Fitting a nanobody to the sheet of a YbjN domain

The site on this YbjN domain-containing protein from Alphaproteobacteria posed a problem of mixed chemistry. Its strands carried aromatic and small nonpolar side chains among histidines and charged groups, with acidic loops alongside. A binder had to cover that surface while compensating any polar group it took out of water. All structures and binding effects here were computed rather than measured, so they may be mistaken.

Target sequence: MTVLNLSSDVSSDLPIDIVEQFVTGQGWHFRRVEDDEMAAEFRGKWCDYSLHFCWSQELSAFHFTCAFDIKIPVHKESEVSALLSLVNDRLWLGHFLIWQDEGIPMYRYSMPLRGSGISYEQIEDLMQTALAECEKYYPTFQYVVWGDKKPKDAVEAAISDPIGEA

Starting nanobody: EVQLVESGGGLVQPGGSLRLSCAASGSISRYLLIAWYRQAPGKGRELVAGINTFDRTNYADSVKGRFTISRDNAKNTLYLQMNSLRPEDTAVYYCAFVRFDKALLDPVKYWGQGTLVTVSS

In silico complex, binder last:
């Protein structure tokens, strides 16, 4: 095994510092919880999404979630699990999950950064992609939970109706 | 590690009110979600009400309009005002604070000891 040399040029900037620059430029409401953790809000079409950003020094990893304002009732958990399978098959970046104890749907993305940092442009692209997926698939959770649609029908409705109709 | 102590439980008649408090040993403003759960006899623990760092609240359908969650960051205290109590509200009520564990990349909950609320006619 080759011994790895740590570069003296490794940036001391935390990824959360770059996130703060980004959310400030967007004018989003945010709170820096710790040097390596931030919460923010994004006012979207369907709800005020709860955003969470974290840097893990132990894993050298950036972690992002975007939570919905929907609570999945226990009796709908099986249907929503099937929905997650169908939706996640269509994603190229990140995935949706249910925060198990709270029953809250959320989008999650993690990226290891050992040997590199994260750029402002990467944060920008992540946010654009993640929030677009959240806006696209949020209604499928409503359809299944409150509309009694089967998961397949909910996804078909979402992909047949363009997001961003103004 | 935060220590949480609930108080305010007791015996109350249907239609009555109680106010639960959860005193924290440290700052509550740094937690992403702080919440009340309850566990009725023979049942699992369920979310009753939560409040996030931006004061957005959520409630179980069974308590909407009757219960109000609030917090006082200066006193490091979480509250649950329970009005129009019903026998089915009988349970042990727990406060829980959720933080993100950076080594696990996963949420972790800290629980209080619980306070018993009994609603009986």

Residues were numbered sequentially along each chain, not by an antibody scheme. At the start, the nanobody's CDR2 lay against target residues 29 to 31 and 39 to 41, while CDR3 reached target H52, C54, H63 and W99. Each mutant was made from the best design so far, the incumbent, and compared with it.

The first mutant, N52S in CDR2, was predicted to be harmless but no improvement. The asparagine had only grazed target S50, and the serine found no lasting partner, so there was probably little to lose. The starting design remained the incumbent.

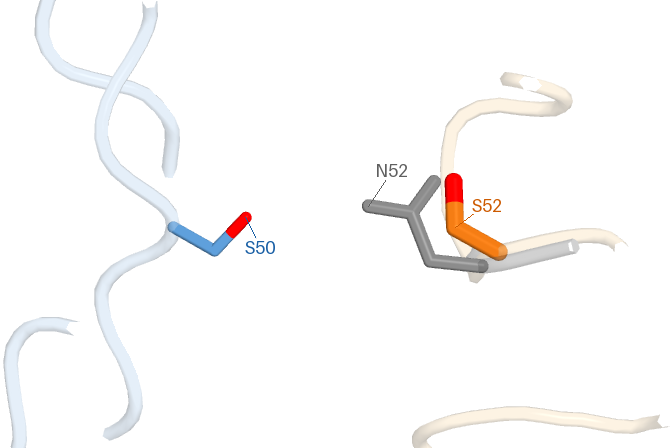
N52S beside target S50, with the old side chain gray, the new one orange and target residues blue. Each close-up shows one of several predicted models, with close polar atoms joined by dashes; only those that persist from model to model count as bonds in the text.

With F54S, also in CDR2, computed binding went down sharply. The phenylalanine had rested across target H29, F30, R31, A39, A40 and E41. The serine mutant could not be placed reliably on the target, leaving no new contacts to interpret. Backbone and side-chain carbons can offer a nonpolar surface even among charged residues, and serine was probably too small and polar to cover this one.

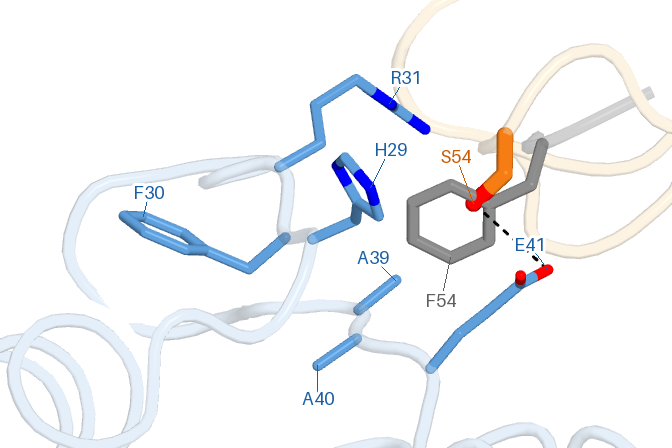
F54S with target H29 to R31 and A39 to E41.

Next door, T53I was predicted to be helpful. The threonine had hydrogen-bonded to target R31 through the backbone, and isoleucine kept that bond while also lying against the arginine. Both side chains branch at the beta carbon, so the replacement plausibly added nonpolar contact without disturbing the loop. The gain came despite lost salt bridges from binder R56 to target D48 and binder K109 to target D101. T53I became the incumbent.

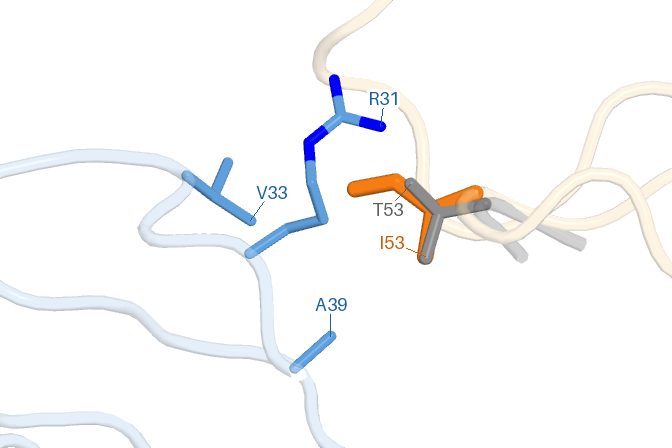
T53I with target R31, V33 and A39.

P107F in CDR3 was superior by the score. Proline had touched only target W99, whereas phenylalanine reached H52, T65 and M106 as well. The larger ring apparently filled space over the strands, where tryptophan, histidine and methionine made suitable neighbours for an aromatic group. The incumbent was now T53I/P107F.

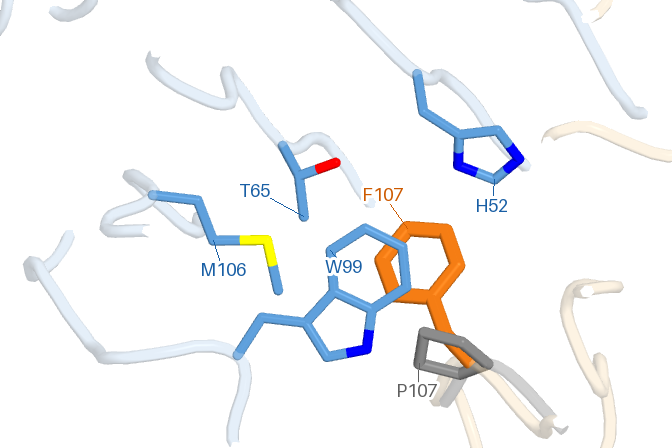
P107F among target H52, T65, W99 and M106.

On that background, F54R was expected to hurt, and it was dropped. In place of the ring's broad coverage, arginine made only glancing contact with target R31, A39, A40 and E41, and it formed no salt bridge with the glutamate. A long but flexible, charged side chain seemed a poor substitute for a hydrophobic one.

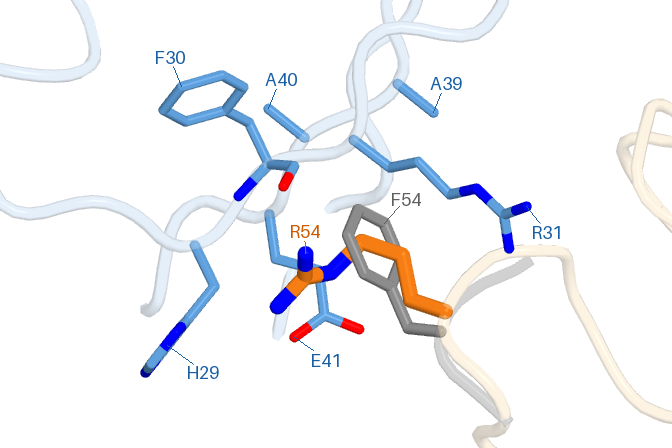
F54R with target H29 to R31 and A39 to E41.

The CDR3 replacement F100L was predicted to impair binding and was not kept. Leucine met the same target residues as phenylalanine, H52, C54 and H63, although binder F107 lost its contact with H52. A flat ring may have fitted the histidines more closely than a branched chain could. Keeping the same neighbours did not necessarily mean keeping the same fit.

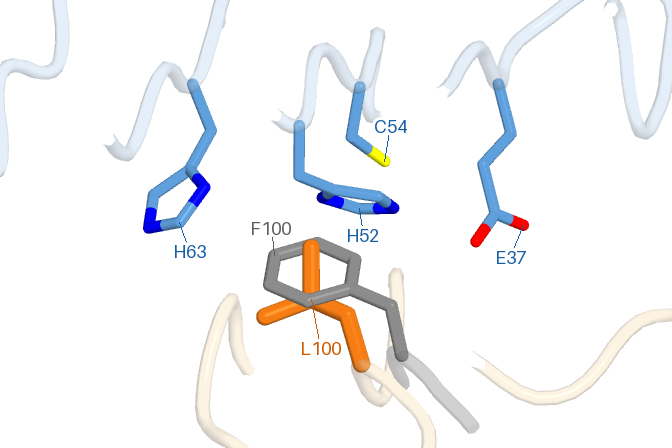
F100L with target E37, H52, C54 and H63.

L105H, further along CDR3, was far inferior by the score. Leucine had leaned on target L59 and H63. Histidine kept both, added A61 and hydrogen-bonded to target S110, while binder I53 lost its packing against target R31. These contacts did not readily explain so large a drop. One possibility was that removing water from the polar ring cost more than the new hydrogen bond repaid. Leucine stayed.

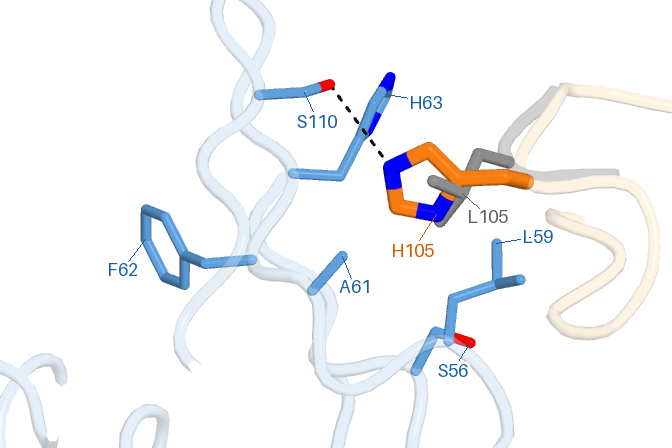
L105H with target S56, L59, A61, F62, H63 and S110.

D106G in CDR3 left computed binding about level, so the incumbent stood. The aspartate's salt bridge to target R108 disappeared, glycine made no stable contact, and the backbone hydrogen bond between binder I53 and target R31 was also lost. The ion pair may have been worth little because water could solvate both charges when they were apart.

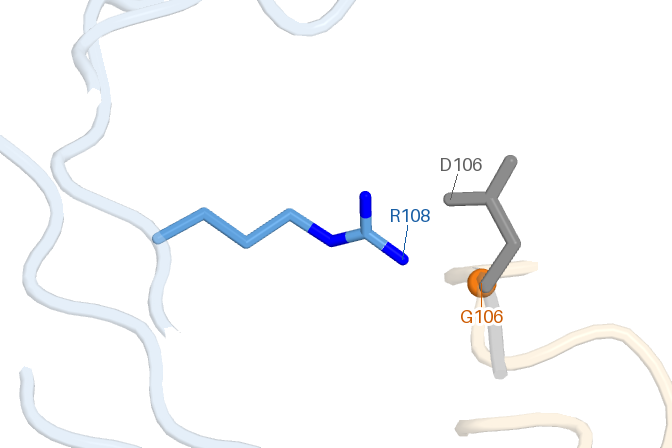
D106G beside target R108.

In CDR1, L32F was predicted to be harmful and was discarded. Leucine had contacted target H52, and phenylalanine extended this to A39 and W99, while binder F107 lost touch with target T65 and M106. Since both binder rings now bordered target H52 and W99, the extra rigid bulk may have crowded an area that was already occupied.

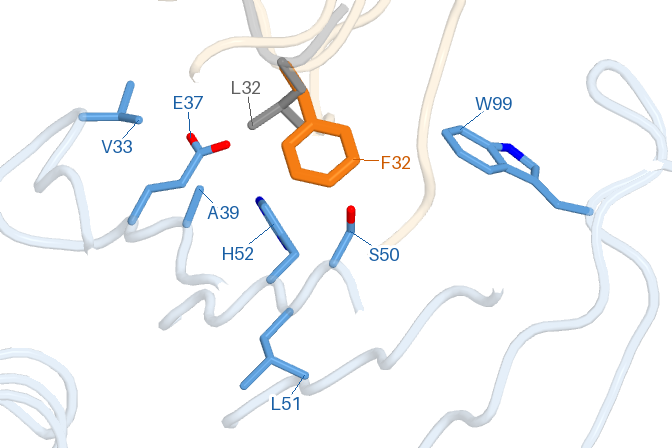
L32F with nearby target residues, including A39, H52 and W99.

Computed binding fell steeply with F54D, and the incumbent was retained. Aspartate merely brushed target H29 and R31, giving up the ring's coverage of the patch, and binder K102 lost its salt bridge to target E37. As with serine and arginine, the likely cause was lost hydrophobic contact, perhaps aggravated here by a negative charge near target E41.

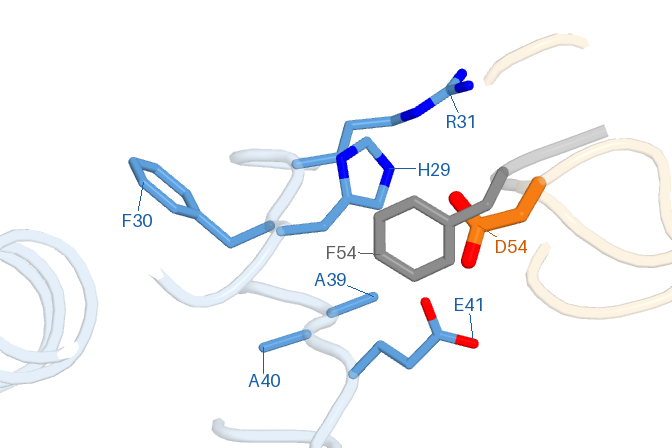
F54D with target H29 to R31 and A39 to E41.

L32Q was expected neither to help nor to hurt, and it was not adopted. Glutamine preserved leucine's contact with target H52 and added a hydrogen bond to target E37. Binder F107 again lost target T65 and M106, so that loss alone could not account for the L32F result. A slimmer, flexible side chain may have been easier to accommodate, or new contacts elsewhere, such as binder L33 against target W99, may have compensated.

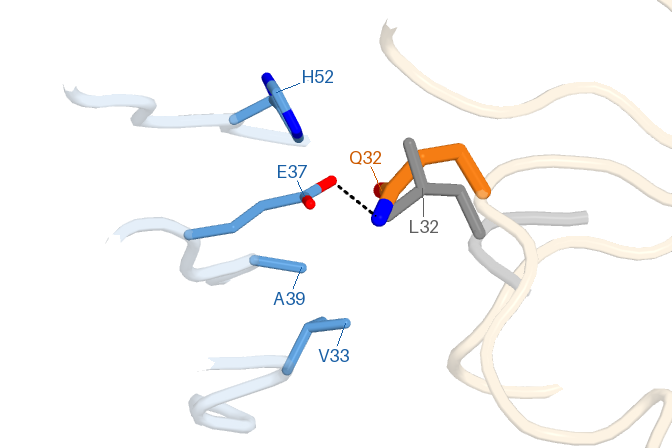
L32Q with target V33, E37, A39 and H52.

The CDR3 mutant K102R roughly tied with the incumbent by the score and did not displace it. Lysine had formed salt bridges with target E34, D36 and E37. Arginine retained those to D36 and E37, along with the contact with target C54 and the backbone hydrogen bond to target S56. This acidic cluster appeared to accept either positive side chain.

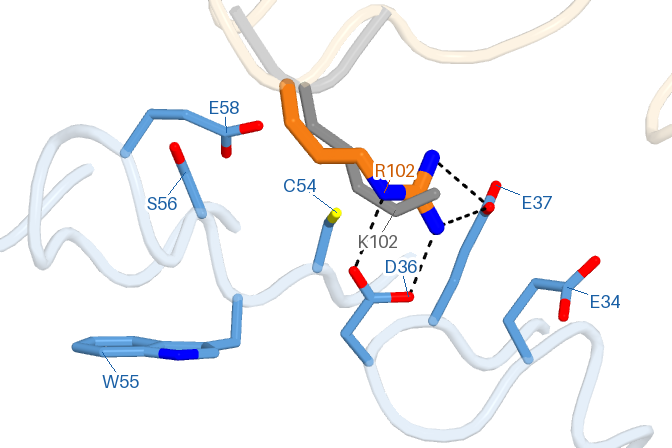
K102R with target E34, D36, E37, C54 to S56 and E58.

With F100Y, computed binding went down. Tyrosine retained the ring's contacts with target H52, C54 and H63 and gained a hydrogen bond to H63, so the contacts offered no clear cause. The hydroxyl may have been costly to bury or may have nudged the ring out of position. Together with F100L, this suggested a site matched to an unsubstituted aromatic ring, and phenylalanine stayed.

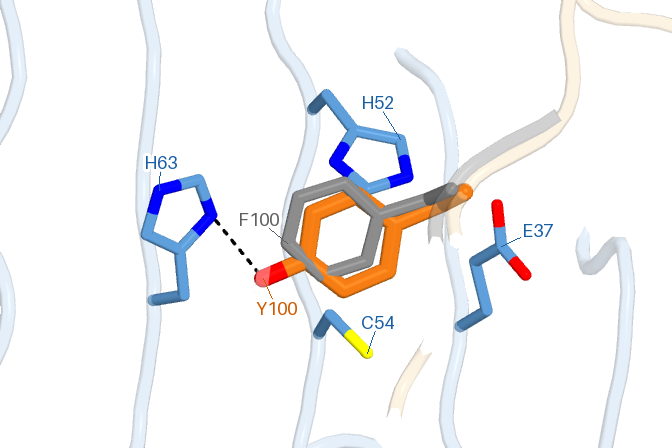
F100Y with target E37, H52, C54 and H63.

R56K in CDR2 was predicted to be essentially neutral and was not carried forward. Lysine kept arginine's salt bridge to target E41 and added one to target D48, while binder I53 lost its backbone hydrogen bond to target R31. Either the changes offset each other or neither mattered much.

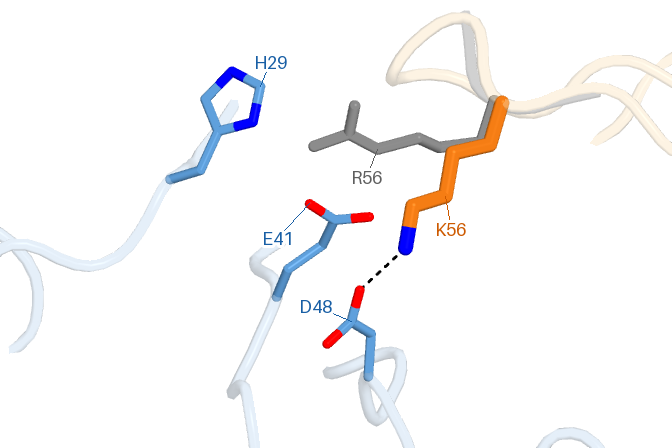
R56K with target H29, E41 and D48.

Computed binding hardly moved with R30T in CDR1, leaving the incumbent in place. Arginine had lain against target V33 and paired with target E34, whereas threonine only skimmed V33. As at binder position 106, a salt bridge that looked useful in the model seemed dispensable.

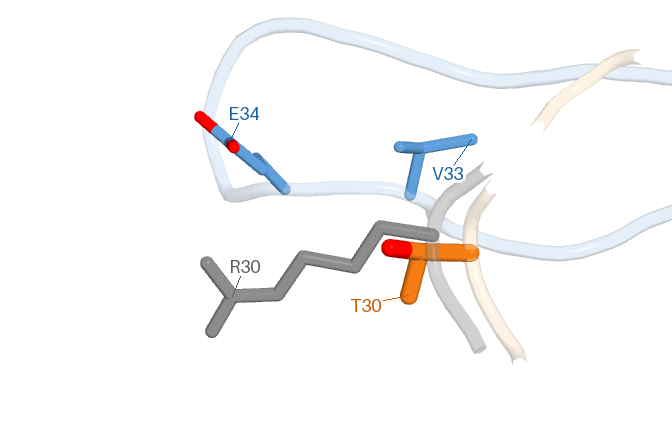
R30T beside target V33 and E34.

F54L was predicted to improve binding and became the incumbent. Leucine covered target H29, F30, R31, A40 and E41, giving up only A39, and the neighbouring binder D55 gained a salt bridge to target R31. Read alongside the serine, arginine and aspartate mutants, this suggested that the patch needed a hydrophobic side chain but not an aromatic one. The smaller leucine may also have let the loop settle so that D55 could reach its partner.

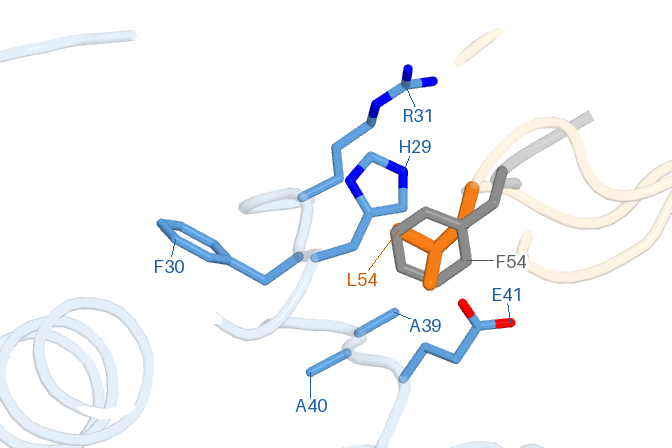
F54L with target H29 to R31 and A39 to E41.

The best design overall was T53I/F54L/P107F. It was far superior to the starting nanobody by the score, and its interface was predicted with confidence.

Final nanobody: EVQLVESGGGLVQPGGSLRLSCAASGSISRYLLIAWYRQAPGKGRELVAGINILDRTNYADSVKGRFTISRDNAKNTLYLQMNSLRPEDTAVYYCAFVRFDKALLDFVKYWGQGTLVTVSS

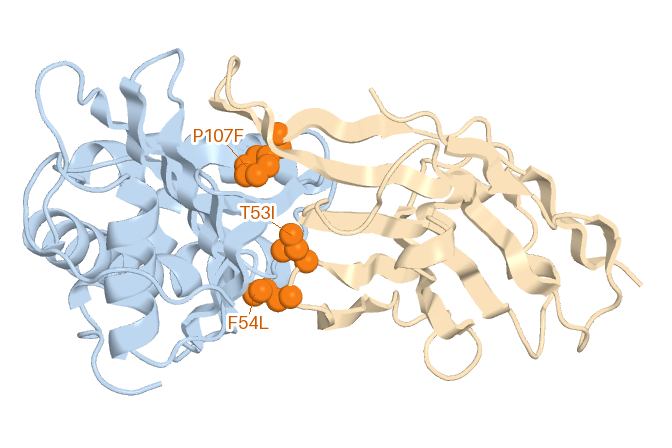
The whole final complex, with the target pale blue, the binder pale orange and the side chains of T53I/F54L/P107F as orange spheres.

For this target, the predictions favored well-fitted hydrophobic side chains on two parts of the sheet. In CDR2, that meant isoleucine at 53 against target R31 and V33, and leucine at 54, ahead of phenylalanine, on the patch around target F30 and A40. In CDR3, it meant phenylalanine at 100 against target H52, C54 and H63, leucine at 105 beside target L59 and H63, and phenylalanine at 107 among target H52, T65, W99 and M106.

The charged positions tested around these anchors were more forgiving. Lysine and arginine served about equally at binder 56 and 102, and the salt bridges from binder 30 and 106 could each be given up with little predicted effect. The predictions argued against small polar or charged residues at binder 54, histidine at 105, leucine or tyrosine at 100, and phenylalanine at 32. They also gave no reason to trade a good nonpolar fit for an extra hydrogen bond.